# Antibody Fv variants against a Clostridium perfringens PvuRts1 I-like protein

The binder, an antibody Fv, covered several loops, a few strand residues and one face of a helix on the PvuRts1 I-like SET and RING associated domain-containing protein of Clostridium perfringens. All structures and binding outcomes were computed, and none was tested by experiment.

Target sequence: MGNSVKYGIKRNCGDIDSNIRFKYIYEVCNSFGKNYKGFQRGYCNLPFEEEYALWFPKFYENSIWKNELRDNKKFIFEKFIGDLSKSLEMLEDNIAKHRAKRVVFTKKNGMYEFIGIYEIQPEMSRKEGCSVYKRINETIEKIND

Starting design: VH: QVQLQESGPGLVKPSETLSLTCTVSGFSLSYYFWHWVRQAPGKGLEWLGVISYFGKTLYNTPFTSRLTISVDTSKNQFSLKLSSVTAADTAVYYCAREYGSYIDHWGQGTLVTVSS VL: EIVLTQSPDFQSVTPKEKVTITCRASQSVIDDLHWYQQKPDQSPKLLIKHATYLASGIPSRFSGSGSGTDFTLTINSLEAEDAATYYCQQSASEEFTFGQGTKLEIK

Binder residues carry H: (heavy chain) or L: (light chain), and target residues have no prefix. Numbering is sequential along each chain. Each step was made on, and compared with, the best design so far, called the template.

## Step 1

H:Tyr99 to Ile in CDR-H3 was paired with L:Ala92 to Asp in CDR-L3. The tyrosine had rested against Met90, and the alanine's backbone had hydrogen-bonded to Lys34. With both adopted, the binder was predicted to bind more tightly, and this variant became the template.

H:Ile99 stayed on Met90, while L:Asp92 formed a salt bridge with Lys34 and a backbone hydrogen bond to Tyr36. The charge pair plausibly helped, though neither substitution was tested alone.

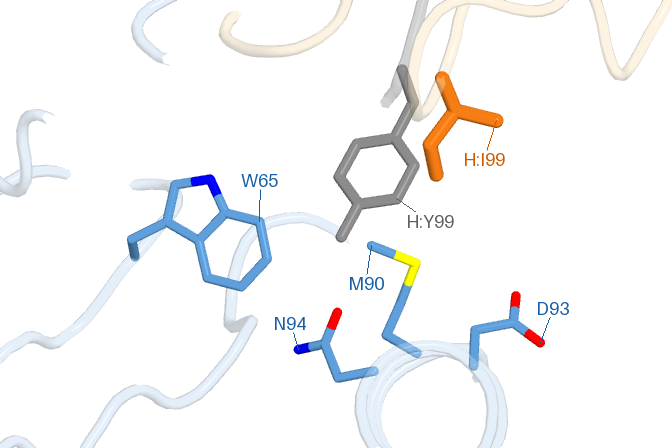
H:Tyr99 to Ile near Trp65, Met90 and Asp93, with the old side chain gray, the new one orange and target residues blue. Each close-up shows one of several predicted models, with close polar atoms joined by dashes; the description keeps to bonds found in a majority of the models.

## Step 2

H:Phe54 to Ser in CDR-H2 accompanied L:Asp92 to Leu. The phenylalanine had grazed Gln40, and the aspartate had bonded to Lys34 and Tyr36. The variant's modelled hold on the target was far weaker, and it was dropped.

H:Ser54 made no lasting contact, and L:Leu92 only brushed Lys34, Tyr36 and Asn45. Leucine cannot pair with lysine's charge, a likely cost, although losing the aromatic ring may have contributed.

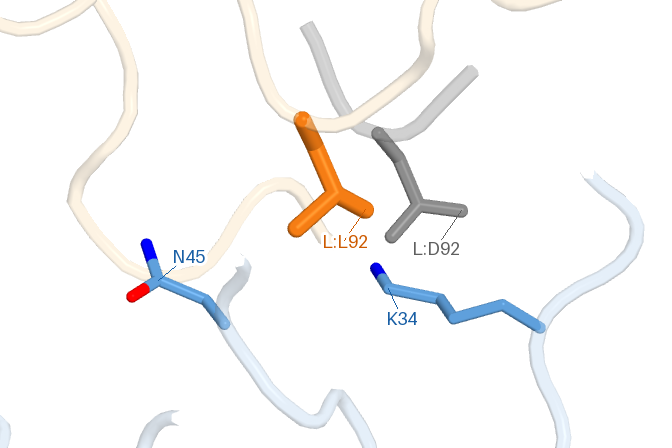
L:Asp92 to Leu beside Lys34 and Asn45.

## Step 3

L:Asp31 to His in CDR-L1 came with L:Asp92 to Ala. L:Asp31 had hydrogen-bonded to His98 and paired with Arg99, while L:Asp92 had paired with Lys34. The predicted outcome was a loss of affinity, so the template stood.

L:His31 leaned on His98, and L:Ala92 made backbone hydrogen bonds to Lys34 and Tyr36. These probably could not make up for the missing salt bridges.

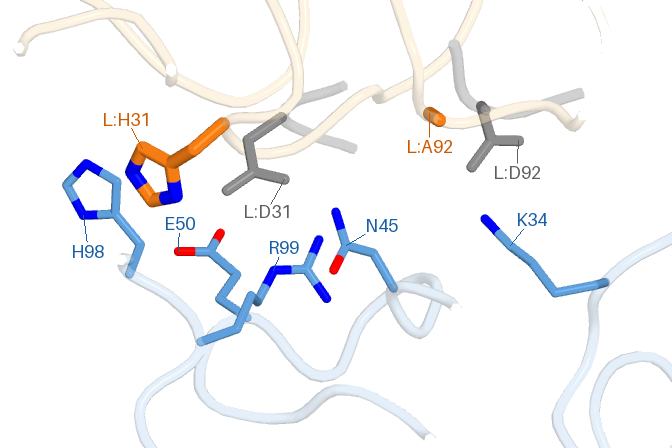
L:Asp31 to His and L:Asp92 to Ala, with Lys34, His98 and Arg99.

## Step 4

H:Tyr31 to Arg in CDR-H1 was combined with L:Glu94 to Arg in CDR-L3. The tyrosine had touched Ile64. The glutamate had lain against Tyr36 and Phe39, hydrogen-bonding to the backbone of Lys37, Gly38 and Phe39 and, through its own backbone, to Arg41. Computed affinity decreased sharply relative to the template, which was kept.

No reliable pose emerged. Arginine cannot replace a carboxylate as an acceptor for backbone amides, and this basic loop may have repelled it, but its effect was not separated from the heavy-chain substitution.

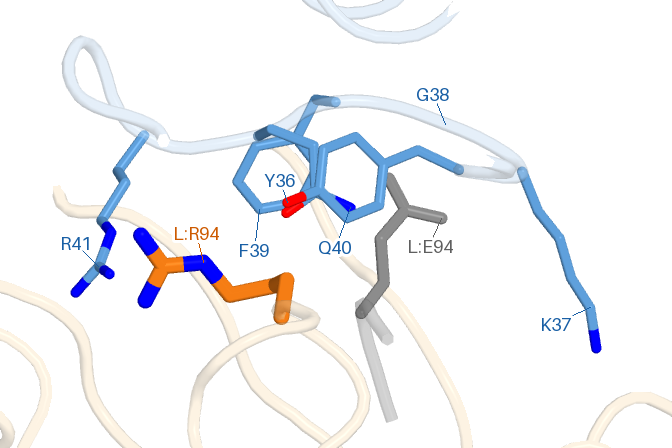
L:Glu94 to Arg at the loop from Tyr36 to Arg41.

## Step 5

H:Gly100 to Met in CDR-H3 joined L:Ile30 to Arg in CDR-L1. The glycine had skimmed Tyr43, and the isoleucine had sat against Pro47. With both applied, predicted binding was roughly maintained, and the template stayed.

H:Met100 reached Met90, while L:Arg30 met Asn45 and Glu50 and hydrogen-bonded to the backbone of Leu46 and Tyr52. The cost of ordering long side chains, or a lost bond from H:Lys56 to Gly38, may have offset these gains.

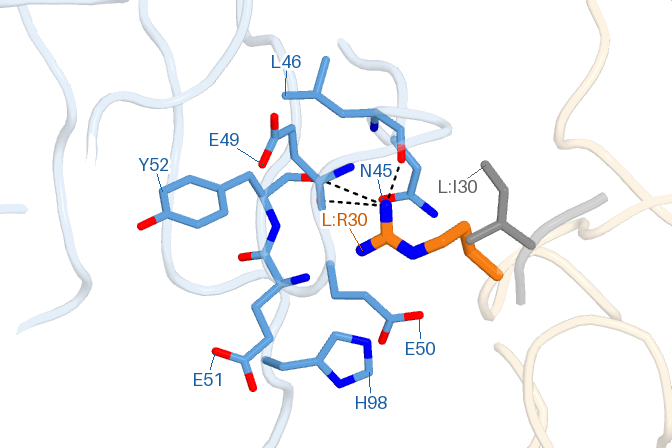
L:Ile30 to Arg among Asn45, Leu46, Glu50 and Tyr52.

## Step 6

CDR-H1 received H:Tyr31 to Ile and H:Phe33 to Thr. The tyrosine had contacted Ile64, and the phenylalanine Phe39 and Arg41. Modelled binding worsened, and neither was retained.

H:Ile31 touched Ser63, H:Thr33 had no stable partner, and H:Tyr32 lost Phe80. Threonine was probably too short to replace the ring against Phe39 and Arg41.

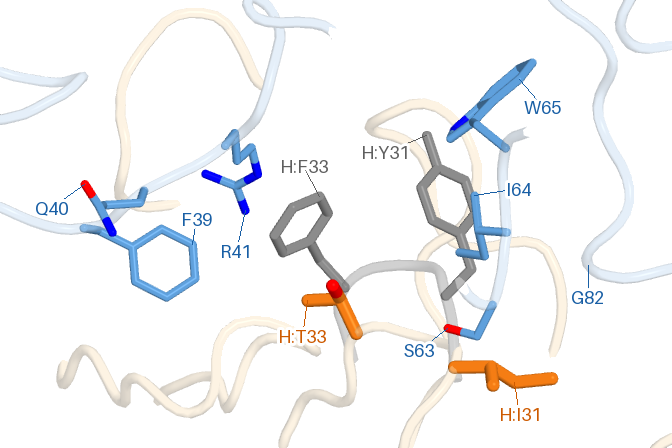
H:Tyr31 to Ile and H:Phe33 to Thr, with Phe39, Arg41, Ser63 and Ile64.

## Step 7

H:Phe33 to Trp and L:Ile30 to Leu replaced the ring against Phe39 and Arg41 and the side chain against Pro47. Once they were in place, the binder was predicted to bind much more loosely, and the pair was discarded.

L:Leu30 kept Pro47, but H:Trp33 retained only Arg41. Hydrogen bonds from H:Lys56 to Gly38 and from L:Glu94 to Arg41 also disappeared, suggesting that the larger ring disturbed the fit of this target loop.

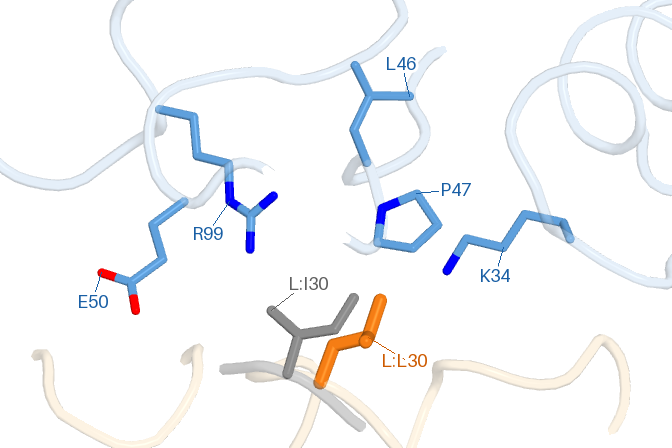
L:Ile30 to Leu near Leu46, Pro47 and Glu50.

## Step 8

H:Ser52 to Met in CDR-H2 was made with H:Glu98 to Gln in CDR-H3. The serine had touched Phe39, and the glutamate had lain against Arg41 in a salt bridge. The binder's predicted hold was much weaker, leaving the template unchanged.

The variant could not be placed on the target with confidence. Neutralizing the partner of Arg41, crowding Phe39, or both could have been responsible.

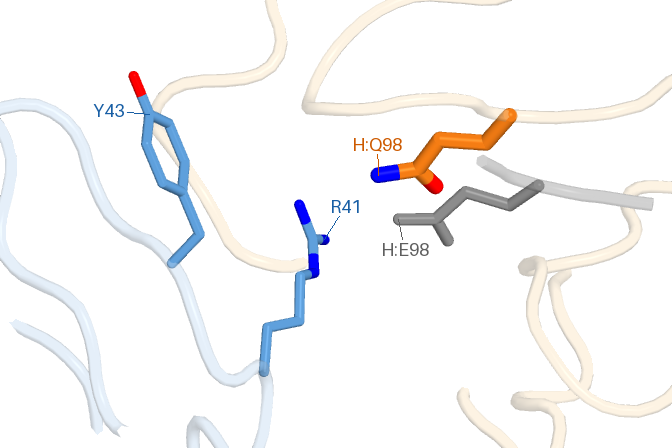
H:Glu98 to Gln beside Arg41 and Tyr43.

## Step 9

L:Tyr53 to Leu was made alone in CDR-L2, where the template's tyrosine had only glancing contact with Ala96 and His98. The prediction was a gain of affinity, and the variant became the template.

L:Leu53 settled against Asp93 on the helix. H:Ile99 gained Lys86 and L:His50 gained Lys97, although H:Lys56 lost its bond to Gly38. The smaller nonpolar side chain may have let the helix sit closer.

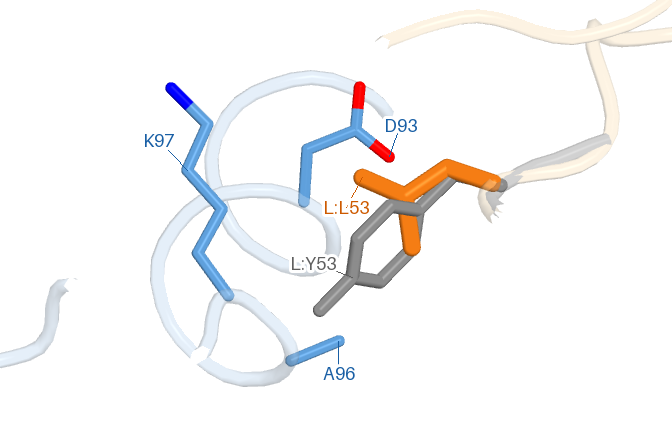
L:Tyr53 to Leu near Asp93, Ala96 and Lys97, with the old binder superimposed on the new pose.

## Step 10

L:Ile30 to Asn altered a residue that by then touched Asn45, Pro47 and Arg99. Computed affinity stayed about level with the template, which was retained.

L:Asn30 kept only Asn45, while L:Asp32 gained a salt bridge with Arg99, perhaps balancing the lost packing.

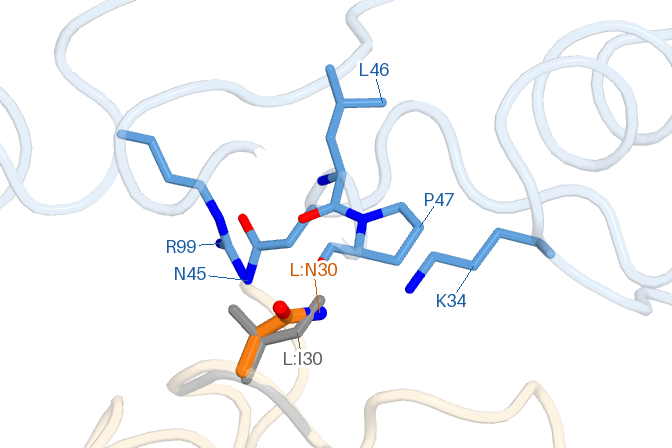
L:Ile30 to Asn with Asn45, Pro47 and Arg99.

## Step 11

H:Lys56 to Gln in CDR-H2 was paired with L:Phe96 to Trp in CDR-L3. The old residues had rested on Phe39 and Arg41, respectively. With these applied, binding was expected to be about the same, and neither was carried forward.

Both contacts survived. H:Gln56 added a hydrogen bond to the Gly38 backbone while L:Glu94 lost its bond to Arg41, possibly an even trade.

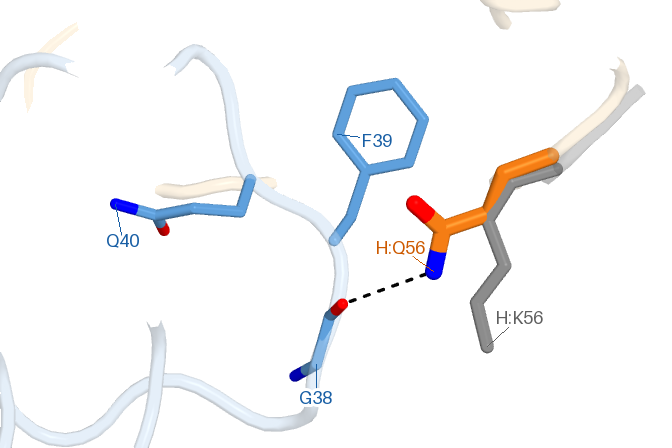
H:Lys56 to Gln beside Gly38, Phe39 and Gln40.

## Step 12

H:Leu58 to Phe in CDR-H2 accompanied L:Phe96 to Trp. The leucine had contacted Phe39, and the phenylalanine Arg41. Predicted binding held, and the template remained.

The larger residues kept the same partners. L:Lys49 gained Glu89, but L:His50 left Lys97, and Arg41 lost its packing with H:Glu98 and its bond to L:Glu94. Extra bulk apparently offered no net benefit.

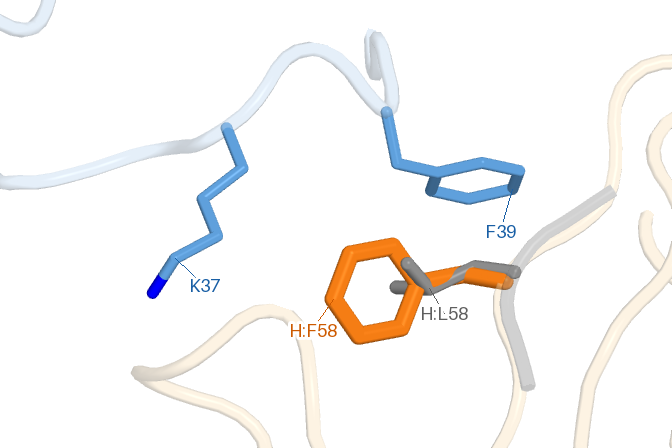
H:Leu58 to Phe near Lys37 and Phe39.

## Step 13

H:Ser101 to Lys in CDR-H3 came with L:Ile30 to Thr. The serine had lacked a consistent contact, while the isoleucine had touched Asn45, Pro47 and Arg99. With both adopted, the binder was predicted to bind more tightly, giving a new template.

H:Lys101 lay against Arg41. L:Thr30 hydrogen-bonded to Asn45 and still touched Arg99, though L:Asp31 lost its salt bridge there. Lysine's reach or threonine's combination of branching and a hydroxyl could explain the gain, but neither was isolated.

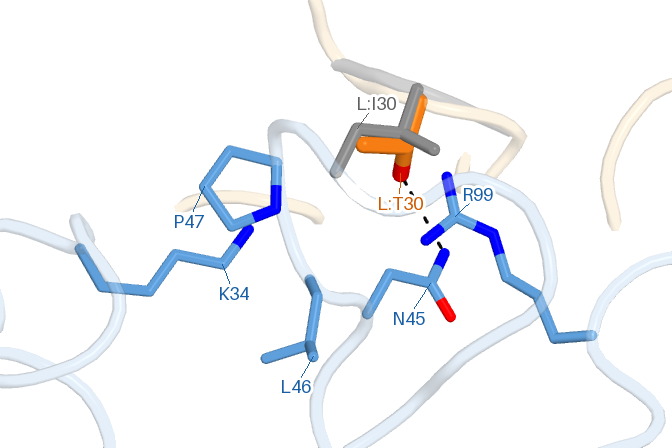
L:Ile30 to Thr with Asn45, Pro47 and Arg99.

## Step 14

H:Lys56 to Gln and H:Leu58 to Phe changed residues that had both bordered Phe39. The modelled hold on the target was essentially unchanged, and the pair was set aside.

Both kept Phe39, H:Gln56 bonded to the backbone of Gly38 and Gln40, and H:Phe58 reached Lys37. H:Glu98 lost packing against Arg41, but the contacts did not clearly explain the flat result.

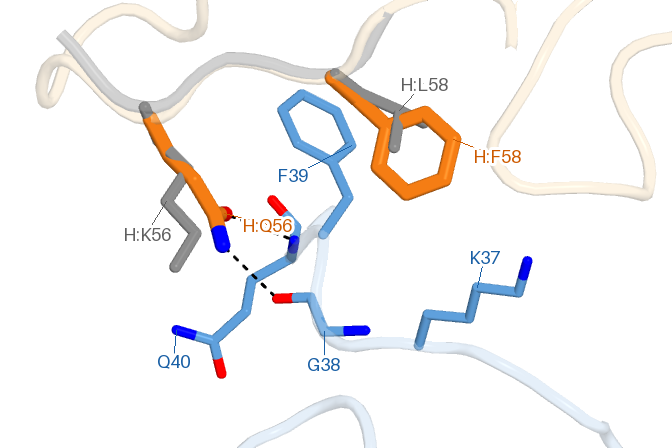
H:Lys56 to Gln and H:Leu58 to Phe along Lys37, Gly38, Phe39 and Gln40.

## Step 15

H:Tyr31 to Asp removed a ring that had lain across Asn62, Ser63 and Ile64. The prediction was no appreciable change in affinity, so the template stood.

H:Asp31 kept Ile64 and formed a salt bridge with Lys58, and H:Ser30 bonded to Ser63. H:Ile99 and H:Tyr102 both lost Lys86, which may have cancelled the benefit.

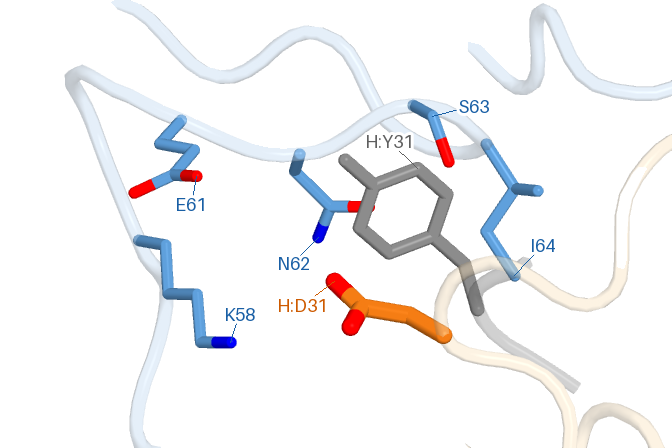
H:Tyr31 to Asp near Lys58, Asn62, Ser63 and Ile64.

## Step 16

CDR-L2 received L:Leu53 to Asp and L:Ser56 to Tyr. The leucine had rested on Asp93, and the serine had just reached Glu89. Predicted affinity decreased relative to the template, which was kept.

L:Asp53 hydrogen-bonded to His98 and L:Tyr56 lay against Glu89, but H:Tyr102 lost Lys86 and L:His50 lost Lys97. A carboxylate near Asp93 was plausibly repelled, although the tyrosine may have shared the cost.

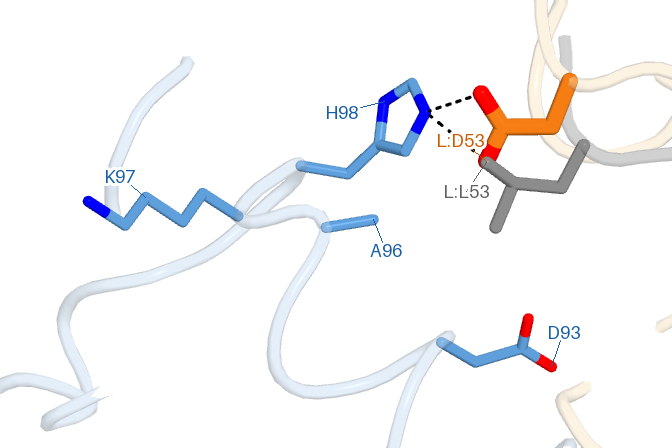
L:Leu53 to Asp among Asp93, Ala96, Lys97 and His98.

## Final design and target preferences

The step 13 variant was best overall, with a confidently modelled interface and far better predicted binding than the start. It carried H:Tyr99 to Ile, H:Ser101 to Lys, L:Ile30 to Thr, L:Tyr53 to Leu and L:Ala92 to Asp.

Final design: VH: QVQLQESGPGLVKPSETLSLTCTVSGFSLSYYFWHWVRQAPGKGLEWLGVISYFGKTLYNTPFTSRLTISVDTSKNQFSLKLSSVTAADTAVYYCAREIGKYIDHWGQGTLVTVSS VL: EIVLTQSPDFQSVTPKEKVTITCRASQSVTDDLHWYQQKPDQSPKLLIKHATLLASGIPSRFSGSGSGTDFTLTINSLEAEDAATYYCQQSDSEEFTFGQGTKLEIK

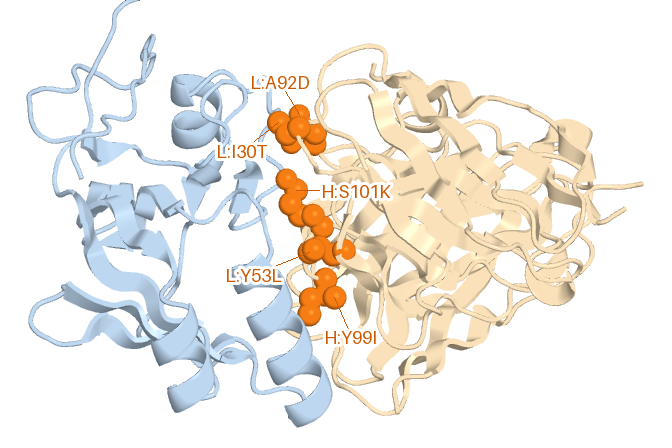
The final complex, with the target pale blue, the binder pale orange and side chains that differ from the start as orange spheres.

The predictions favored acidic side chains along the target's basic loop: L:Asp92 at Lys34, L:Glu94 at the backbone of Lys37 through Phe39, and H:Glu98 at Arg41. They also favored H:Phe33 against Phe39 and Arg41, and aliphatic residues, H:Ile99 and L:Leu53, against the helix. H:Lys101 at Arg41 and L:Thr30 at Asn45 were favored as a pair. Only the gain from L:Leu53 was isolated.

Several substitutions at H:31, H:56, H:58, L:30 and L:96 were tolerated, and added contacts there often left predicted affinity level. On the evidence of paired substitutions, the predictions argued against neutralizing or reversing the acids facing the basic loop, shrinking or enlarging H:Phe33, and placing an acid at L:53 beside Asp93.